A tyrosine on a helix of the Bacteroidota UPF0102 protein CVU05_05575 lies near two isoleucines and the edge of a β-strand lined with basic side chains. This surface is the target of a 90-residue minibinder. Every structure and binding outcome described here comes from prediction, and nothing has been measured.

Target sequence: MNRNKITGDNGENMAIDYLKNKGYEIRFSNWRTGHLEVDIIAEKDGILCFIEVKTRHSDDGIYEEDVLSDQKKERLIEAAEIFIDEKNIKNEIRFDLIFIILQNRIQKIRHIEDAFTHDIL

Starting binder: QDVIKITLIIDEDLRDADATAEIDGDTVIVTLTKGNDLLIIPIPGGDDTIFTYLDILNKIPSGIDFNDYDVDADLVGNRLTITLRRKPPQ

The two are predicted to dock like this:
Amino acid sequence: MNRNKITGDNGENMAIDYLKNKGYEIRFSNWRTGHLEVDIIAEKDGILCFIEVKTRHSDDGIYEEDVLSDQKKERLIEAAEIFIDEKNIKNEIRFDLIFIILQNRIQKIRHIEDAFTHDIL
Amino acid sequence: QDVIKITLIIDEDLRDADATAEIDGDTVIVTLTKGNDLLIIPIPGGDDTIFTYLDILNKIPSGIDFNDYDVDADLVGNRLTITLRRKPPQ
């Protein structure tokens, strides 16, 4: 049975279902190192993605720069650097943002690949 | 009734998206995909309510068992048409 079914009832689980349906391998969810956290770490086509999930109950047109402060971006970059060193990662890396909008029983998902630039090489 | 059509107006950001529909219990589940955007619209049976978020333009007839029907979805521009066609008796 090939359904585009999103069964999770919270934003992170819905994002995980979405990513699996798009062919991503979920490596970790809620990965922590010290005080740092990454919502989802997933891989597709050799690219390792560090993903922030934002859940909204209305679609008010928020853009990625309005959602991720410079401080949050710096924390995600730091978390990724630690993960890369710990796991001896050689992959190309990417930072993504997934919006989950839940309004009037309707589910909307927006996945912004490469949501901000980084200098991790 | 042999053919039931339900028409919705879709947001412009999903113009010309791929549209599919399936029946899940007493609900028609419509899925729109366009690149990295996904929209899932549940349409429950027996509900006379016109959904204003996506402007459902037709009443859904009462007393319809969706399991007696095959379903199809077609999106042209921002106009989504869901067609329910009654199955032949088996």
């Amino acid at each position: 049975m090939n359904r585009n079914k999103i069964t999770g009832d919270n934003g992170e689980n819905m994002a995980i279902d979405y990513l699996k349906n798009k062919g991503y391998e979920i490596r970790f969810s809620n990965w922590r190192t010290g005080h740092l956290e990454v919502d989802i770490i997933a891989e597709k086509d050799g690219i390792l993605c560090f993903i922030e999930v934002k859940t909204r109950h209305s679609d008010d047109g928020i853009y990625e720069e309005d959602v991720l402060s410079d401080q949050k971006k710096e924390r995600l970059i730091e978390a990724a650097e630690i993960f890369i060193d710990e796991k001896n990662i050689k992959n190309e890396i990417r930072f993504d943002l997934i919006f989950i909008i839940l309004q009037n029983r309707i589910q909307k998902i927006r996945h912004i690949e490469d949501a901000f630039t980084h200098d991790i090489l | 009734q042999d053919v039931i059509k339900i028409t919705l107006i879709i947001d412009e950001d999903l113009r010309d998206a791929d549209a599919t529909a399936e029946i899940d219990g007493d609900t028609v589940i419509v899925t729109l995909t366009k690149g990295n955007d996904l929209l899932i619209i549940p349409i429950p049976g027996g509900d006379d309510t016109i959904f204003t978020y996506l402007d459902i333009l037709n009443k859904i007839p009462s007393g319809i068992d969706f399991n007696d029907y095959d379903v199809d979805a077609d999106l042209v521009g921002n106009r989504l048409t869901i067609t329910l066609r009654r199955k032949p008796p088996q």

The binder's fourth strand pairs with the target's strand through backbone hydrogen bonds, from binder Asn36, Leu38 and Ile40 to target His111, Ile109 and Gln107, respectively. All substitutions are made in the binder. Each mutant is compared with the reference, the best design up to that point, which is initially the starting binder.

## Mutant 1

The substitutions are Asn36 to Trp, Leu38 to Asp, Leu39 to Thr and Tyr53 to Trp. On the target, Asn36 hydrogen-bonds to Tyr18, His111 and Glu113; Leu38 rests against Ile6, Tyr18 and Ile109; Leu39 meets Ile106 and Lys108; and Tyr53 meets Ile106. Computed binding falls sharply, and no reliable complex emerges. Putting a charge into the hydrophobic site of Leu38 is a plausible cause, though four changes share the result.

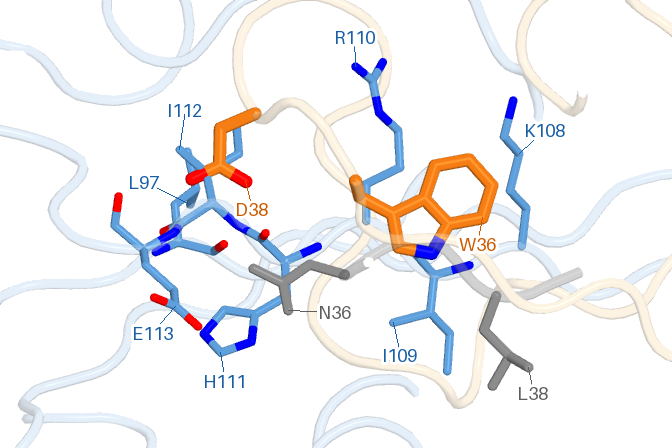
Asn36 to Trp and Leu38 to Asp, overlaid on the reference pose near target Ile109, His111 and Glu113, with old side chains gray, new ones orange and target residues blue. These views use one predicted model apiece and draw its polar contacts as dashes; the text goes by what most predictions agree on, which may be fewer bonds.

## Mutant 2

Asn36 to Trp and Leu38 to Phe join Asp11 to Glu and Asp37 to Leu. Asp11 lies near the like charge of target Asp59, and Asp37 forms a salt bridge with target Arg110. By the model, this mutant is far less likely to bind, and its position is uncertain. Two bulky rings may crowd the paired strands, while leucine cannot supply the salt bridge.

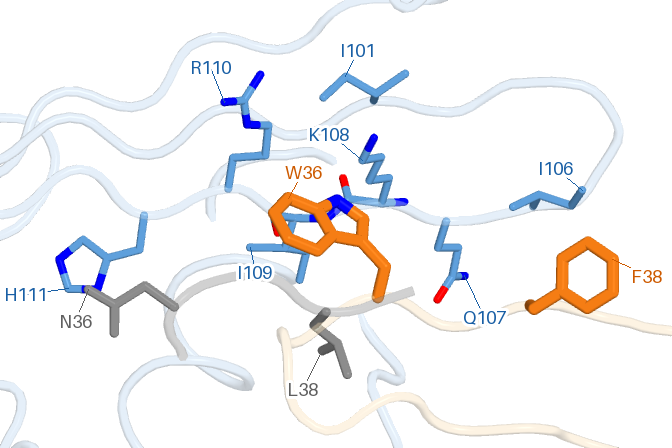
Asn36 to Trp and Leu38 to Phe, overlaid on the reference pose near target Ile109, Arg110 and His111.

## Mutant 3

Thr33 to Asp alters a residue with no lasting target contact, and Pro44 to Glu one that grazes target Arg105. Computed binding goes up greatly, making this the reference. Asp33 forms a salt bridge with target Lys22, and Glu44 another with Arg105. Binder Phe51 also reaches target Ile106, while Asn36 loses its bond to Tyr18. Complementary charges at both ends of the paired strand probably explain the gain, although their shares cannot be separated.

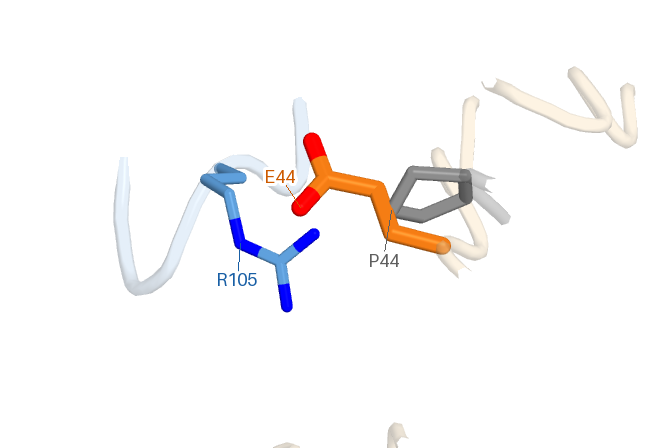
Pro44 to Glu, shown with target Arg105.

## Mutant 4

Here the changes are Asn36 to Gly, Leu38 to Val, Thr52 to Val and Gly63 to Asp. Asn36 holds target His111, Leu38 occupies its hydrophobic site, Thr52 hydrogen-bonds to target Gln103 and Asn104, and Gly63 has no regular partner. Computed binding drops steeply, with no dependable placement. Shortening residues 36 and 38 and removing the threonine hydroxyl may weaken several anchors at once.

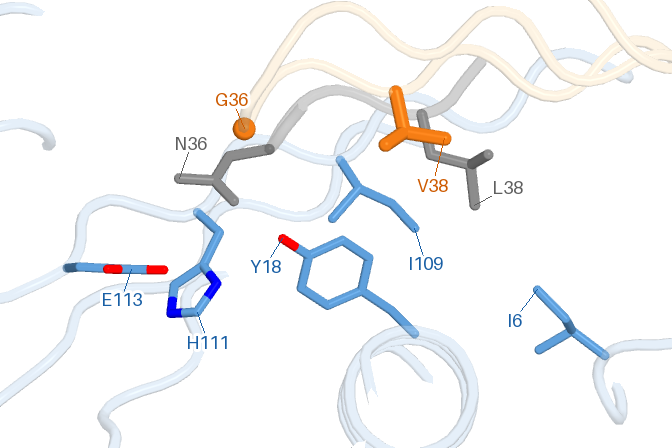
Leu38 to Val and Asn36 to Gly, with target Ile6, Tyr18, Ile109 and His111.

## Mutant 5

This mutant combines Glu22 to Asn, Asn36 to Asp, Asp37 to Gln and Leu54 to Met. Glu22 and Leu54 only brush target Lys5 and Ile106, respectively; Asn36 and Asp37 engage His111 and Arg110. It is less likely to bind, by the model. Asp36 keeps the backbone pairing but loses the additional hydrogen bond to the His111 backbone, perhaps because a carboxylate cannot donate one. Gln37 touches Arg110 without a salt bridge. Either loss could matter.

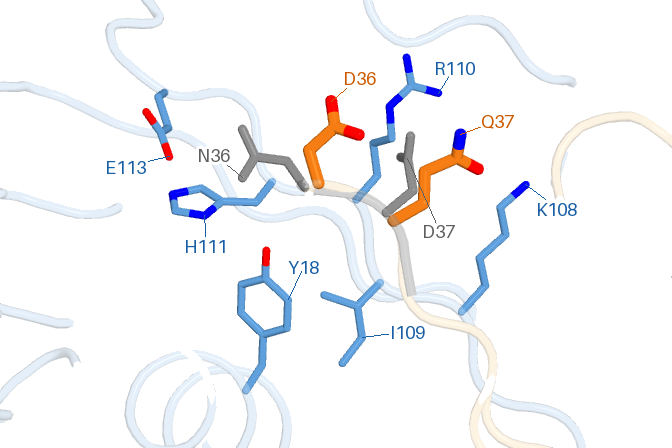
Asn36 to Asp and Asp37 to Gln, with target Arg110, His111 and Glu113.

## Mutant 6

Leu38 to Thr comes with Thr52 to Asn, Tyr53 to Phe and Ile60 to Leu. Leu38 spans target Ile6, Tyr18 and Ile109, Thr52 bonds to Gln103 and Asn104, Tyr53 touches Asp59 and Ile106, and Ile60 is free of steady contacts. The result is a large fall in computed binding. Thr38 no longer reaches Ile6, Asn52 loses the hydrogen bonds, and Phe53 keeps only Ile106. A short polar residue probably fills the hydrophobic site poorly, though the loop changes may contribute.

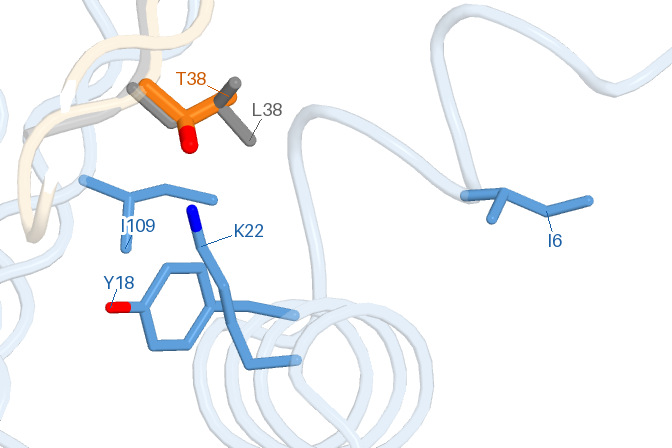
Leu38 to Thr, with target Ile6, Tyr18 and Ile109.

## Mutant 7

One binder loop receives Asp47 to Tyr, Ile50 to Lys, Phe51 to Val and Thr52 to Leu. Asp47 forms a salt bridge with target Arg105, Ile50 skims Asn104 and Arg105, Phe51 leans on Ile106, and Thr52 bonds to Gln103 and Asn104. Computed binding is essentially unchanged, and the reference stays. Residues 47, 50 and 51 disengage, but Leu52 settles against target Gln103 and Ile106, and Tyr53 hydrogen-bonds to Asp59. The loop seems able to trade one set of contacts for another.

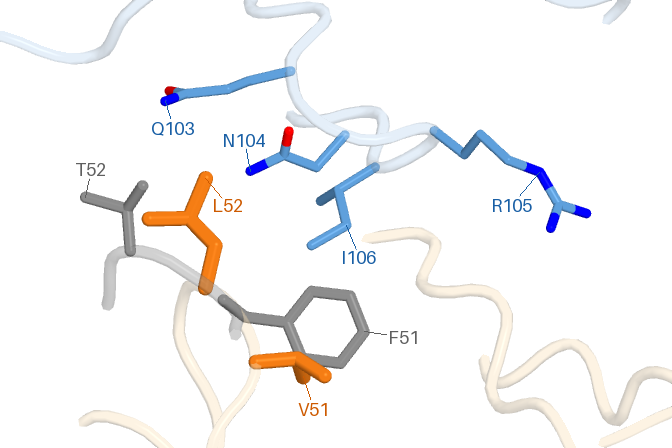
Thr52 to Leu and Phe51 to Val, with target Gln103, Asn104, Arg105 and Ile106.

## Mutant 8

Leu38 to Met changes the residue in the hydrophobic site, and Asp47 to Lys reverses a charge paired with target Arg105. The model finds the mutant about as likely to bind as the reference, which is retained. Met38 preserves the contacts with target Ile6, Tyr18 and Ile109, while Lys47 finds no stable partner. The lost salt bridge may be dispensable, or offset by a new one between binder Glu22 and target Lys5.

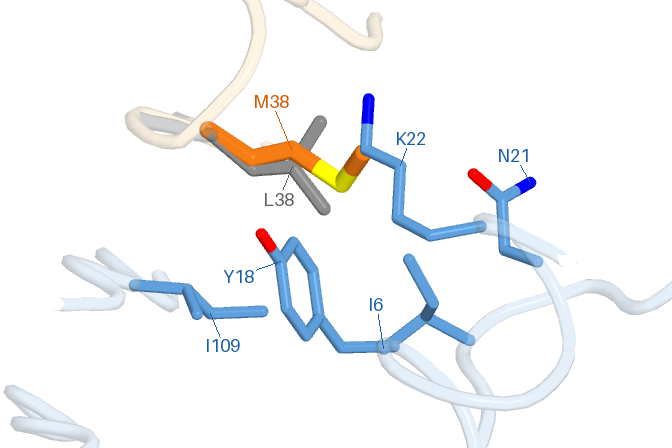
Leu38 to Met, with target Ile6, Tyr18 and Ile109.

## Mutant 9

Glu22 to Asp and Phe51 to Lys replace a glancing contact with target Lys5 and a closer one with Ile106. Computed binding holds about level, so neither is adopted. Both new residues lack consistent target contacts, suggesting that the old ones contribute little.

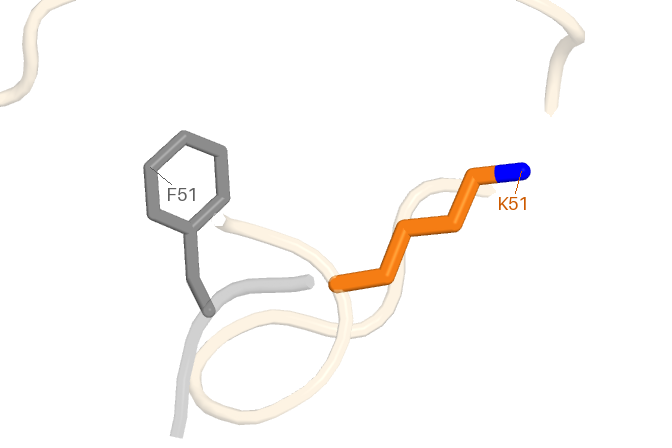
Phe51 to Lys, with the old binder overlaid on the new pose and no target residue close enough to draw.

## Mutant 10

Leu38 to Met and Asp47 to Lys return, alongside Pro42 to Leu and Phe51 to Val. Pro42 lies against target Arg105 and Ile106, with a hydrogen bond from its backbone to Arg105; Phe51 touches Ile106. Computed binding goes up, and all four substitutions enter the reference.

Leu42 makes a backbone-to-backbone hydrogen bond with Arg105. Binder Val51 and Tyr53 also gather against that arginine, and Ile29 and Ile40 reach target Thr7. Comparison with mutant 8 points to the changes at 42 and 51. Leucine has the backbone NH that proline lacks and may extend the strand pairing, but it is not tested alone.

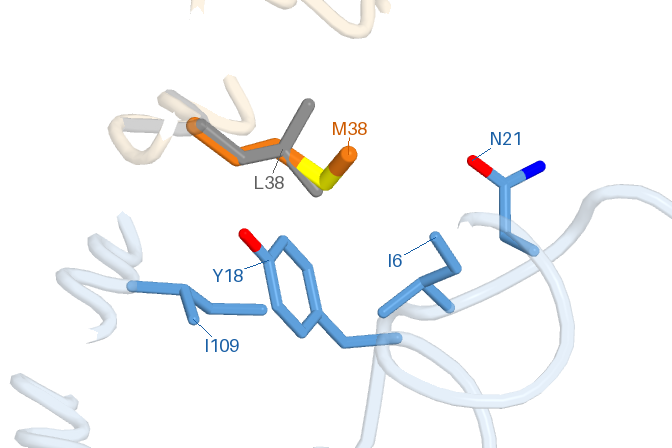
Leu38 to Met, with target Ile6, Tyr18, Asn21 and Ile109.

## Mutant 11

The substitutions are Asn36 to Gly, Met38 to Thr, Ile41 to Val and Val51 to Phe. Asn36 holds target His111, Met38 fills the hydrophobic site, and Ile41 and Val51 touch Arg105, the former only lightly. Computed binding goes down, and the binder sits differently. The backbones of Gly36 and Thr38 now pair with target Glu113 and His111, two residues along from their former partners. The larger side chains may help fix the strand's register.

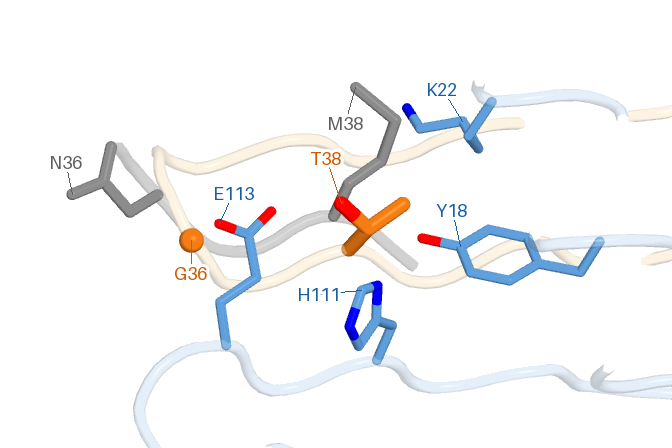
Met38 to Thr and Asn36 to Gly near target Tyr18, His111 and Glu113, with the old binder overlaid on the new pose.

## Mutant 12

Glu22 to Gln accompanies Asp37 to Asn, Met38 to Ile and Leu39 to Pro. Glu22 grazes target Asn4 and Lys5, while the other three engage Arg110, the hydrophobic site, and Ile106 with Lys108, respectively. Binding becomes far less likely by the model, which cannot settle on an arrangement. Proline probably distorts the pairing strand, and the charge facing Arg110 is also gone.

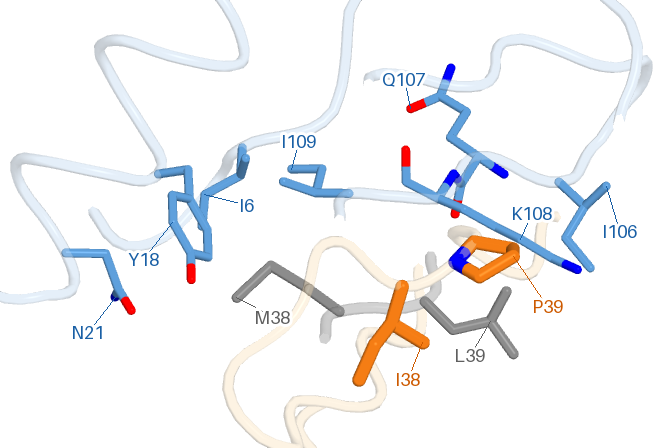
Met38 to Ile and Leu39 to Pro, overlaid on the reference pose near target Tyr18, Ile106, Lys108 and Ile109.

## Mutant 13

Thr31 to Val and Thr49 to Val remove hydroxyls from residues with no sustained target contact. Computed binding declines. Neither valine engages the target, but binder Leu39 leaves target Ile106 as Ile41 meets it, and Val51 and Tyr53 leave Arg105. An indirect change in the binder's shape is possible.

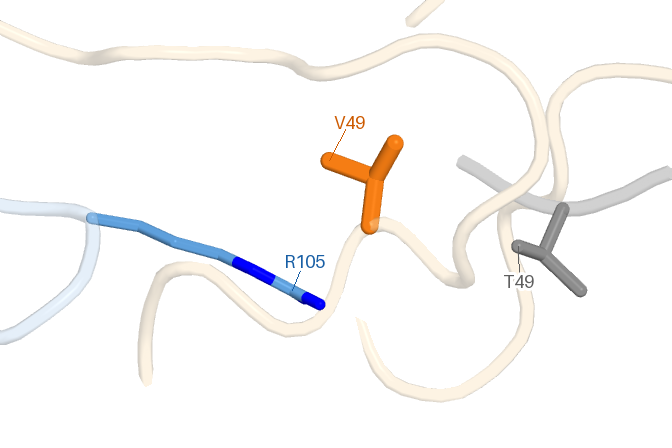
Thr49 to Val near target Arg105, with the old binder overlaid on the new pose.

## Mutant 14

Ile10 to Val and Ile50 to Gln alter loop residues that make no regular contact with the target. The model rates this mutant less likely to bind. Both positions remain unengaged, while binder Tyr53 loses target Arg105 and Ile41 again replaces Leu39 at Ile106. That exchange also occurs without cost in mutant 7, so it is an incomplete explanation.

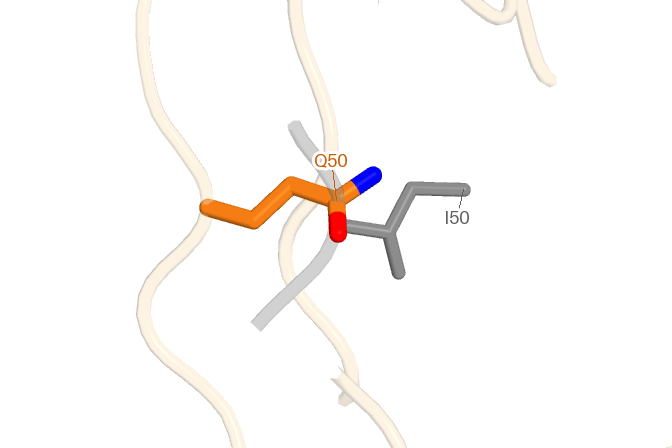
Ile50 to Gln, with no target residue close enough to draw.

## Mutant 15

Leu39 to Lys changes the neighbor of target Ile106 and Lys108, and Tyr53 to Phe that of Arg105 and Ile106. Computed binding goes down a long way, leaving no trustworthy pose. Lysine would put a positive charge beside Lys108 and cover Ile106 poorly, a likely cause, although Phe53 may add to the loss.

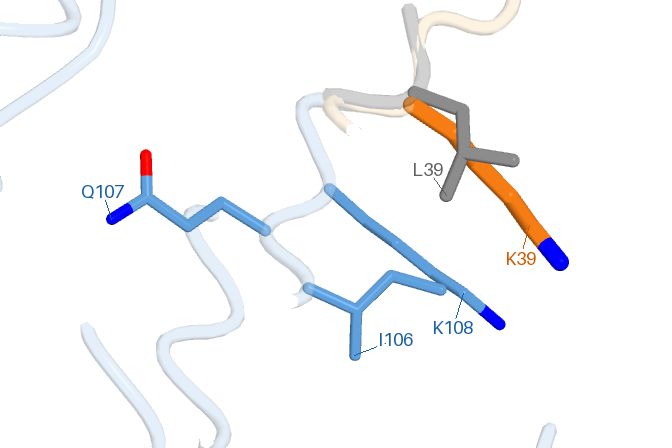
Leu39 to Lys, overlaid on the reference pose near target Ile106, Gln107 and Lys108.

## Mutant 16

Ile10 to Val and Glu12 to Asp each shorten a loop side chain that has no steady partner on the target. A fall in computed binding follows. Neither new residue makes a lasting contact; binder Leu39 yields target Ile106 to Ile41, and Val51 loses Arg105. The contacts do not reveal how these substitutions act.

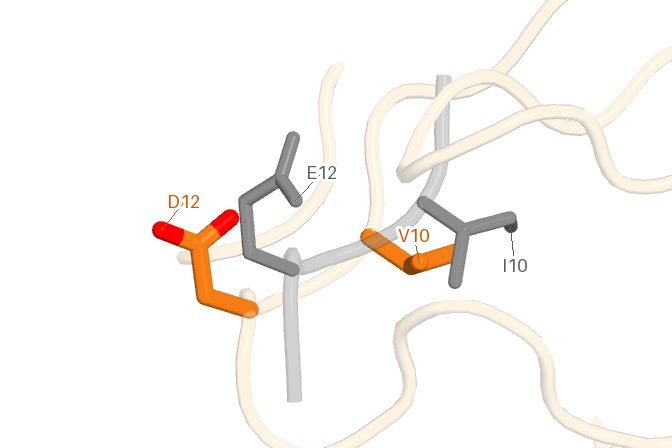
Ile10 to Val and Glu12 to Asp, with no target residue close enough to draw.

## Mutant 17

Met38 to Leu restores the original occupant of the hydrophobic site, while Tyr53 to Phe removes the hydroxyl from a ring touching target Arg105 and Ile106. This mutant is less likely to bind, by the model. Leu38 keeps methionine's contacts, but Phe53 loses Arg105 and binder Leu39 loses Ile106. Since leucine and methionine appear interchangeable in mutant 8, the missing hydroxyl is the stronger suspect.

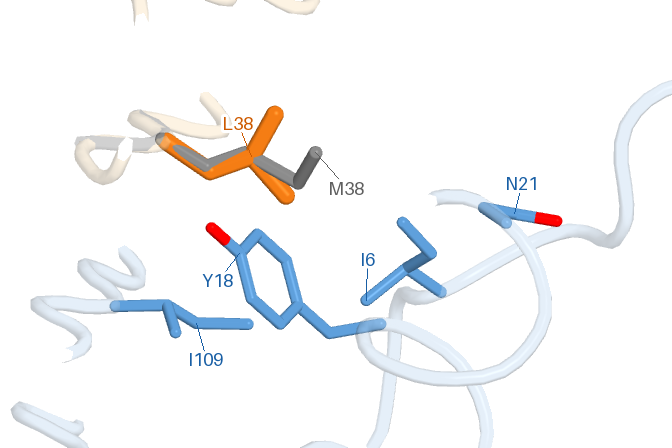
Met38 to Leu, with target Ile6, Tyr18, Asn21 and Ile109.

## What the target asks of a binder

The best design is mutant 10, whose computed binding is far above that of the start, with a confidently predicted interface. It carries Thr33 to Asp, Leu38 to Met, Pro42 to Leu, Pro44 to Glu, Asp47 to Lys and Phe51 to Val.

Final binder: QDVIKITLIIDEDLRDADATAEIDGDTVIVTLDKGNDMLIILIEGGKDTIVTYLDILNKIPSGIDFNDYDVDADLVGNRLTITLRRKPPQ

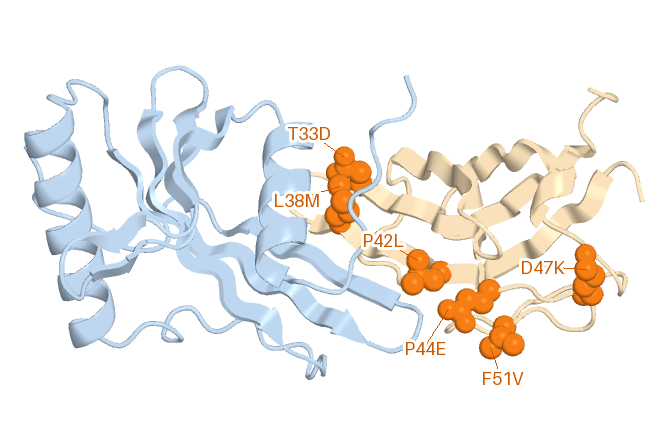
The final complex, with the target pale blue, the binder pale orange and side chains that differ from the start as orange spheres.

The predictions favor a regular binder strand paired with the target from Arg105 to His111. Binder position 36 suits asparagine, which hydrogen-bonds to His111. Position 38 suits leucine or methionine, long enough to span target Ile6, Tyr18 and Ile109. Leu39 covers target Ile106 and Lys108, Ile40 meets Ile6 and Thr7, and leucine at 42 continues the backbone pairing.

Around this core, the predictions favor acidic binder residues at 33, 37 and 44, facing target Lys22, Arg110 and Arg105, and tyrosine at 53 against Arg105 and Ile106. Binder positions 47 and 51 appear more tolerant.

The choices to avoid, inferred from mutants with several substitutions each, are glycine, aspartate or tryptophan at 36; a neutral residue at 37; a β-branched, acidic or aromatic residue at 38; threonine, proline or lysine at 39; and phenylalanine or tryptophan at 53. Even conservative changes outside the interface can lower computed binding.